# A helical minibinder on the strands of YabP

The surface covered by this 93-residue minibinder lay mostly along the strands of sporulation protein YabP from Oscillospiraceae. It combined hydrophobic side chains, exposed backbone groups and a cluster of charged residues.

Target sequence: MGTEHSAILENRERLQLSGVTAIDSFDDRAVVLYTNCGQLTILGRQLHMQQISVETGDVIVEGEVQAMRYSDRSRTAPDGLLGRLLR

Starting binder sequence: SPKEEVKKLIEEAEKELKEIKKKVEESEEEKTAGLVPVIDEELQKVHDKAMKAANILLAMGKPQEELEKKLVEVFNFYAELRMRVRAIEAAAQ

The predicted pose of the binder on its target:
Amino acid sequence: MGTEHSAILENRERLQLSGVTAIDSFDDRAVVLYTNCGQLTILGRQLHMQQISVETGDVIVEGEVQAMRYSDRSRTAPDGLLGRLLR
Amino acid sequence: SPKEEVKKLIEEAEKELKEIKKKVEESEEEKTAGLVPVIDEELQKVHDKAMKAANILLAMGKPQEELEKKLVEVFNFYAELRMRVRAIEAAAQ
Repeated sequence: MGTEHSAILENRERLQLSGVTAIDSFDDRAVVLYTNCGQLTILGRQLHMQQISVETGDVIVEGEVQAMRYSDRSRTAPDGLLGRLLR
Repeated sequence: SPKEEVKKLIEEAEKELKEIKKKVEESEEEKTAGLVPVIDEELQKVHDKAMKAANILLAMGKPQEELEKKLVEVFNFYAELRMRVRAIEAAAQ
């Protein structure tokens, strides 16, 4: 089991995440992340990043959060080659 | 080095976003959507660079406060421009 993951949503406006291992996409309507507990998709409006702290994989997203959906842990998780281009 | 690659990606993204912003502003002023396909392509390239930078930083796992802050600014600049492009498209219907 890897590092723990938490998601704390306040007032549907502020989402505090830990245990984020990769980011797949980010814009004002959708954020897709990989976590220790699988892929997390966040849907909303006016989504923006308040903070990223890479030491613990902490990400704070603010805006109007409309939906959150987890999916199975991906065997193509961007902890791997595509998300980590070391050139 | 990974840190230098992140710096390069962020610098490129920042420069490209400033150029894209000019096209967005022109489109808003002219009230036309003719540049949207070009803007979309350019925004996609910036998005790819920002994602690459973010994922290199996450893989390093050590505090990179200055780069983390710049990356937040890049993501938010990108998101702002994407929202403005959607408004341009909606107005041109």

The binder's second helix lay along target residues A22 to F26, while its third helix ran past target H48 to V54 and reached target D27, D28 and R29. All structures were computed, and every binding outcome was inferred from them rather than measured. Each mutant was made from the best design so far and compared with it.

## The helices over the target's strands

The predicted affinity conferred by A59Q about equalled that of the starting design. Neither alanine nor glutamine at this position, late in the second helix, kept a steady contact with the target. Elsewhere, binder V72 gained a contact with target Q50 and binder A79 lost one with target D27. The mutation was not kept.

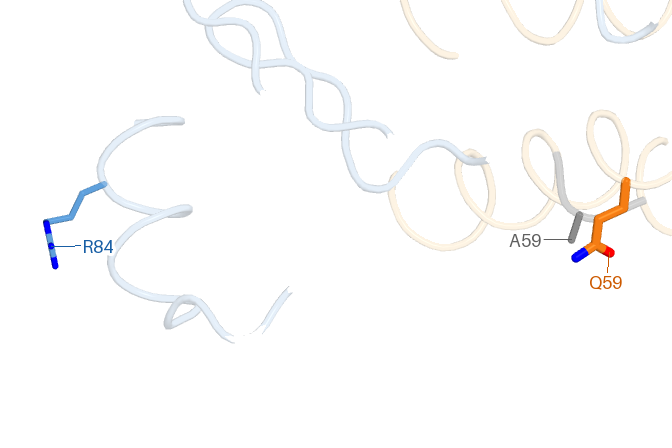
A59Q with target R84, showing the old side chain in gray, the new one in orange and the target in blue. Only one of the repeated predictions is pictured each time, with dashes for its possible hydrogen bonds; a bond that most other predictions lack is treated as absent in the text.

The V72D mutant was predicted to bind far less tightly than the starting design. Valine in the third helix had rested against target M49 and Q51, whereas aspartate only grazed target Q50 and Q51. The binder also shifted, rearranging the contacts of its second helix. A carboxylate is costly to strip of water, which probably made it a poor neighbour for the methionine.

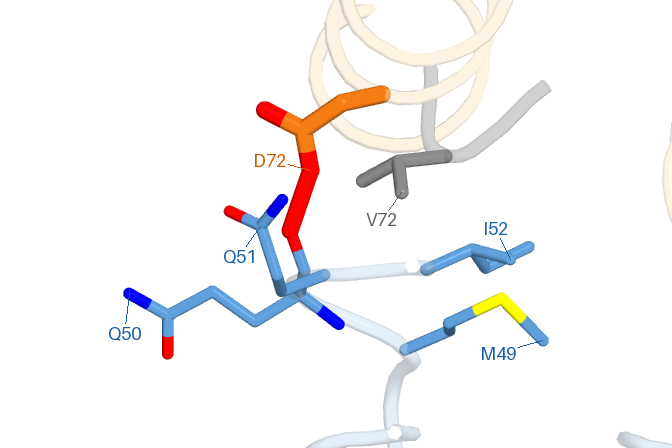
V72D with target M49, Q50, Q51 and I52.

## The end of the second helix and its loop

Predicted binding with L58A worsened sharply. Leucine had fitted against target A22, I23 and V54, touching both stretches of the target chain, but alanine scarcely reached target T21 and V54. The short side chain presumably left this hydrophobic patch poorly covered.

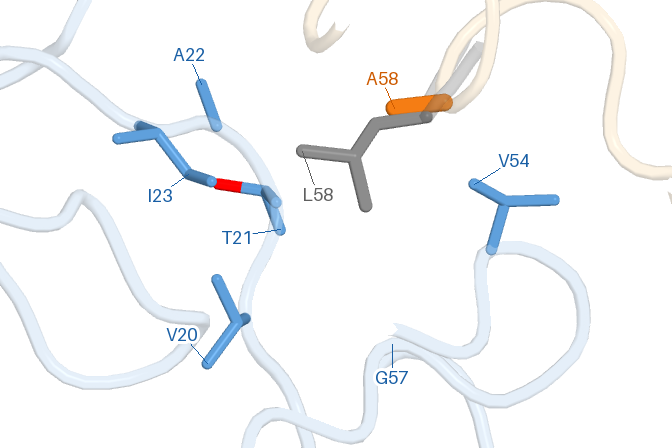
L58A with target V20 to I23, V54 and G57.

The consequence of L58F was stronger predicted binding, and this mutant became the best design so far. Phenylalanine kept the leucine's partners and added target V20, T21 and I52. Binder L71 and F75 also gained contact with target I52, although binder E68 lost its packing against target V54. Together with the alanine result, this suggested a site that rewarded fuller coverage by a large nonpolar side chain.

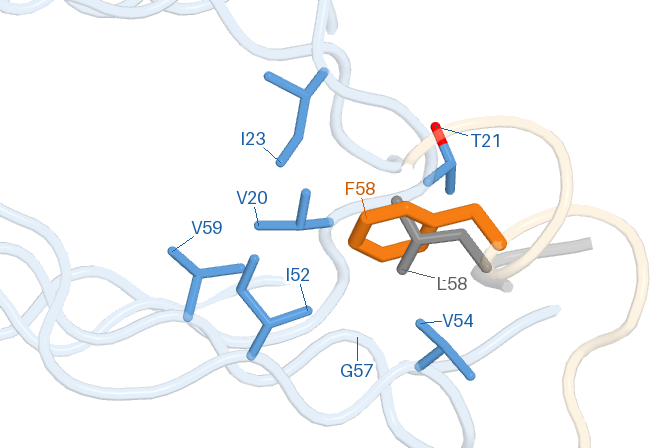
L58F with target V20, T21, I23, I52 and V54.

What L57I did to the L58F design was lower its predicted affinity. Leucine had only brushed target V54, and isoleucine lay more closely against it, so the contacts did not explain the loss. Branching next to the backbone makes isoleucine less suited to a helix, which may have contributed.

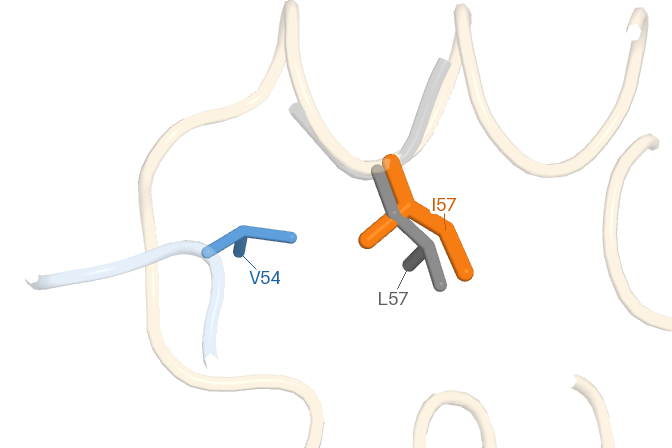
L57I with target V54.

Compared with the best design so far, G61K produced roughly equivalent predicted binding. In the loop after the second helix, glycine and lysine alike made only glancing contact with target V54 and E55. The added positive charge formed no salt bridge with that glutamate, and glycine was retained.

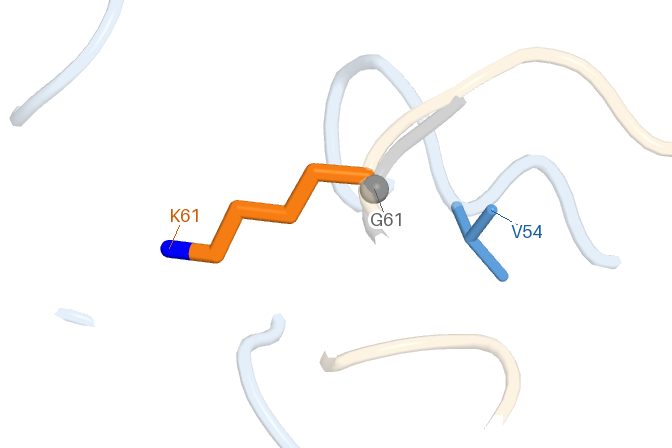
G61K with target V54.

## The charged cluster

The predicted affinity conferred by R86K trailed far behind that of the best design so far. Arginine in the third helix had formed salt bridges with target D27 and D28 while lying against target R29 despite their like charges. Lysine kept the D28 bridge and the nearby like charge, but lost the D27 bridge and the packing. Some packing elsewhere also disappeared. Arginine's broad guanidinium group probably spanned the acidic pair in a way that lysine's amine could not.

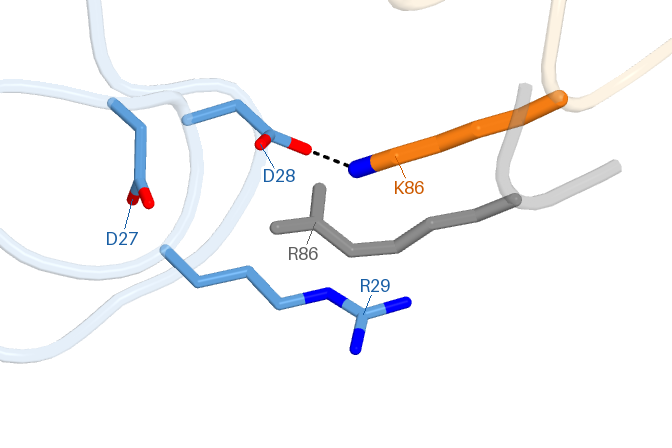
R86K with target D27, D28 and R29.

## The strand beside the second helix

The A54E mutant was predicted to bind much less tightly than the best design so far. Alanine in the second helix had just touched target I23. Glutamate pressed against target A22 and I23 and hydrogen-bonded to the I23 backbone, but binder N55 lost its own bond to that backbone. Binder M51 and F75 also lost contact with target D24 and I23, respectively. The larger, charged residue apparently disrupted more than it supplied.

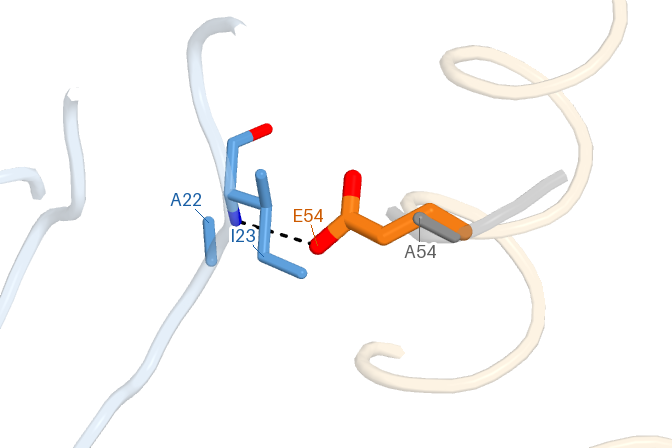
A54E with target A22 and I23.

Modelled binding with F58P deteriorated greatly. Of the broad patch that phenylalanine had covered, proline held only target V54. Binder L57 gained contact with that valine, but binder E68 and F75 lost target I52 and I23, respectively. Loss of the ring was the likely cause, perhaps compounded by proline's inability to donate a helical backbone hydrogen bond.

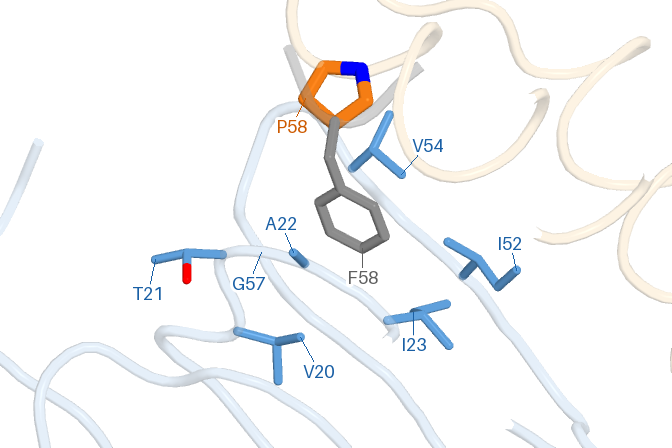
F58P with target V20 to I23, I52 and V54.

## The face of the third helix

E68D resulted in much weaker predicted binding. Like glutamate, aspartate lay against target I52 and hydrogen-bonded to the backbone of target V54, and it even added packing against V54. These contacts did not account for the decline. One possibility was that the shorter side chain made the bond with less favorable geometry.

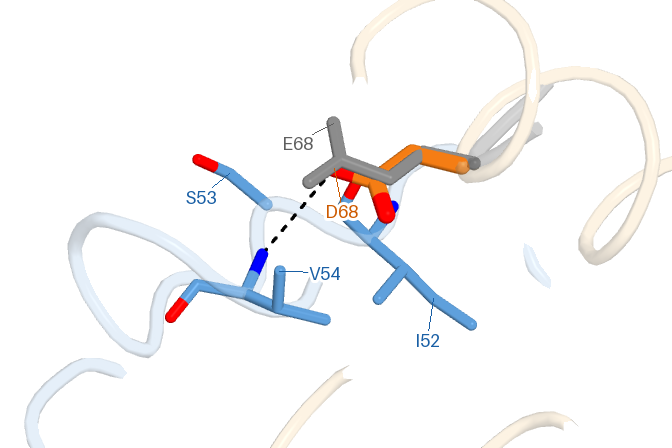
E68D with target I52, S53 and V54.

The effect of N76F was to lower predicted affinity steeply. Asparagine had rested against target M49 and hydrogen-bonded to its backbone, whereas phenylalanine lay against target H48 instead. Binder F75 and A79 also lost contact with target I23 and D28, respectively. Added hydrophobic bulk seemed a poor exchange for an amide able to satisfy an exposed backbone group.

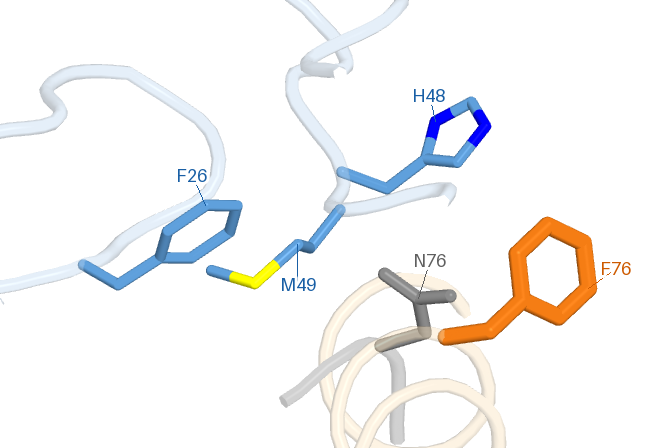
N76F with target F26, H48 and M49.

Set against the best design so far, F75M produced tighter predicted binding, and L58F+F75M was carried forward. Phenylalanine had contacted target I23, F26, M49 and I52, while methionine kept only F26 and I52. Binder E68 also stopped packing against target I52. The gain thus had no obvious source in the contacts, though a flexible side chain may have settled into this hydrophobic site with less strain than a rigid ring.

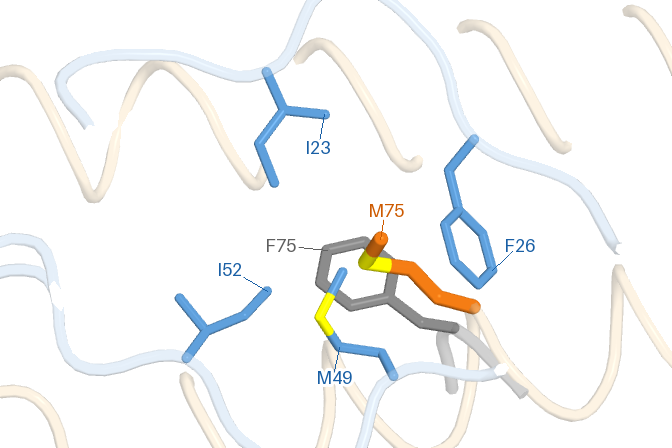
F75M with target I23, F26, M49 and I52.

The computed affinity conferred by E68R fell far below that of L58F+F75M. Glutamate's hydrogen bond to the backbone of target V54 gave way to one between arginine and the backbone of target I52, and binder V72 lost contact with target Q51. Glutamate accepts hydrogen bonds, whereas arginine donates them. Read alongside E68D, this suggested a need for an acceptor with glutamate's reach.

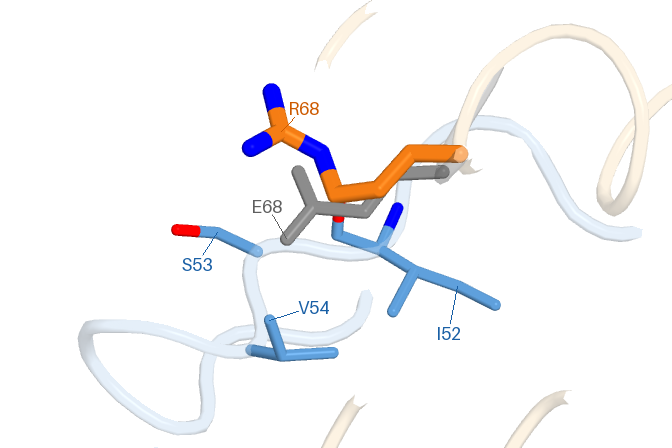
E68R with target I52, S53 and V54.

The R82K mutant was expected to bind about as tightly as the best design so far, and was not adopted. Arginine had only skimmed target D28, and lysine made similarly faint contact with target D27 and D28. The same exchange had been costly at binder position 86, but here there was no salt bridge to lose, which probably explained the tolerance.

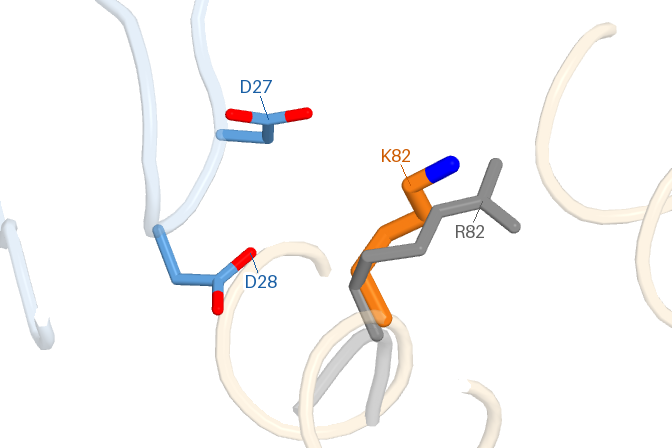
R82K with target D27 and D28.

Predicted binding with M75Y worsened greatly. Methionine had lain against target F26 and I52, and tyrosine kept F26 but traded I52 for target M49. Both phenylalanine and methionine had reached I52, so its loss may have mattered. A rigid ring extended by a polar hydroxyl may also have been harder to accommodate among these nonpolar residues.

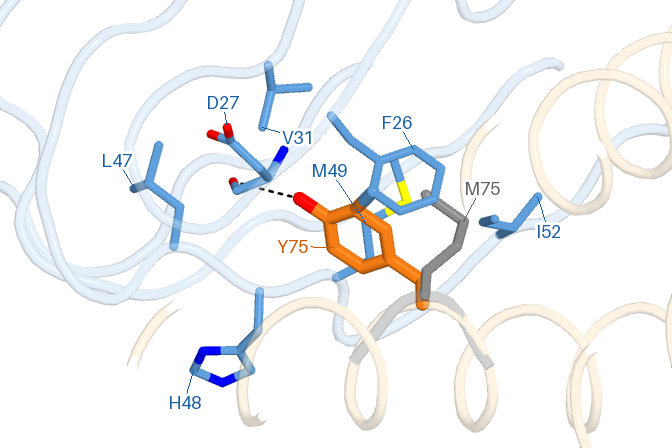
M75Y with target F26, D27, V31, L47, H48, M49 and I52.

## Around target I52 to E55

G61R left predicted binding essentially preserved. The loop glycine had lightly touched target V54 and E55, and arginine added only a marginal contact with target T21. Like lysine before it, arginine formed no salt bridge with target E55, and glycine again stayed.

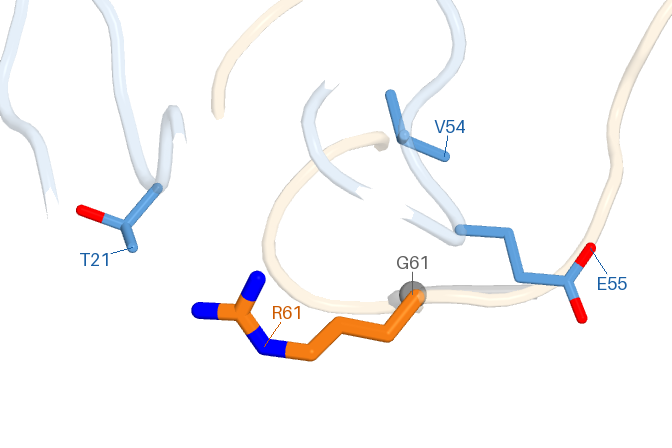
G61R with target T21, V54 and E55.

L71S kept the binder's predicted affinity about the same and was not carried forward. Leucine in the third helix had leaned on target I52, which serine hardly reached. Meanwhile, binder E68 gained packing against target V54, and binder M75 against target I23 and M49. These adjustments may have offset the loss, or the leucine contact may have contributed little.

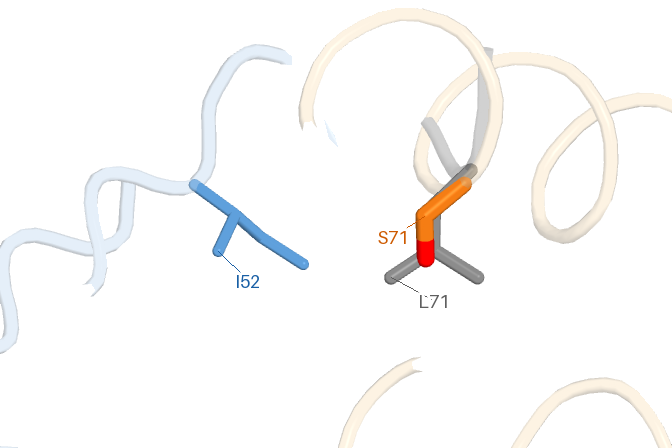
L71S with target I52.

## The interface as a whole

The best design overall was L58F+F75M. It was predicted to bind far more tightly than the starting design, and its interface was modelled with confidence.

Final binder sequence: SPKEEVKKLIEEAEKELKEIKKKVEESEEEKTAGLVPVIDEELQKVHDKAMKAANILFAMGKPQEELEKKLVEVMNFYAELRMRVRAIEAAAQ

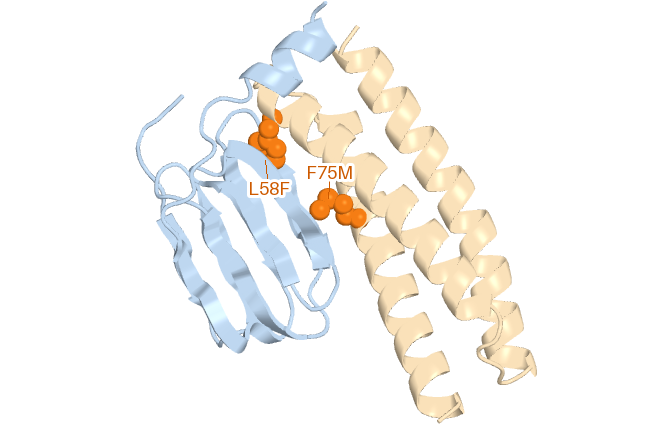
The final complex, with the target in pale blue, the binder in pale orange and the L58F+F75M side chains as orange spheres.

The predictions favored a binder that covered the target's nonpolar surface with side chains suited to each site. At binder position 58 this meant a large aromatic ring spanning target V20 to I23, I52 and V54. At position 75, facing target F26 and I52, flexible methionine was preferred to either aromatic residue tried. At position 72, beside target M49, nonpolar valine was far preferable to aspartate.

Among the binder's polar residues, the predictions favored glutamate at 68 for the backbone of target V54, asparagine at 76 for the backbone of target M49, and arginine at 86 to bridge target D27 and D28. Binder H47 and N55 also hydrogen-bonded to the target backbone, at F26 and I23, though neither was tested by mutation.

The models argued against alanine or proline at binder position 58, glutamate in place of the small A54, and isoleucine at 57. They also disfavored tyrosine at 75, phenylalanine at 76 and charge reversal at 68, and even keeping the charge was not enough at 68 or 86. The substitutions tried at binder positions 59, 61, 71 and 82 made little predicted difference.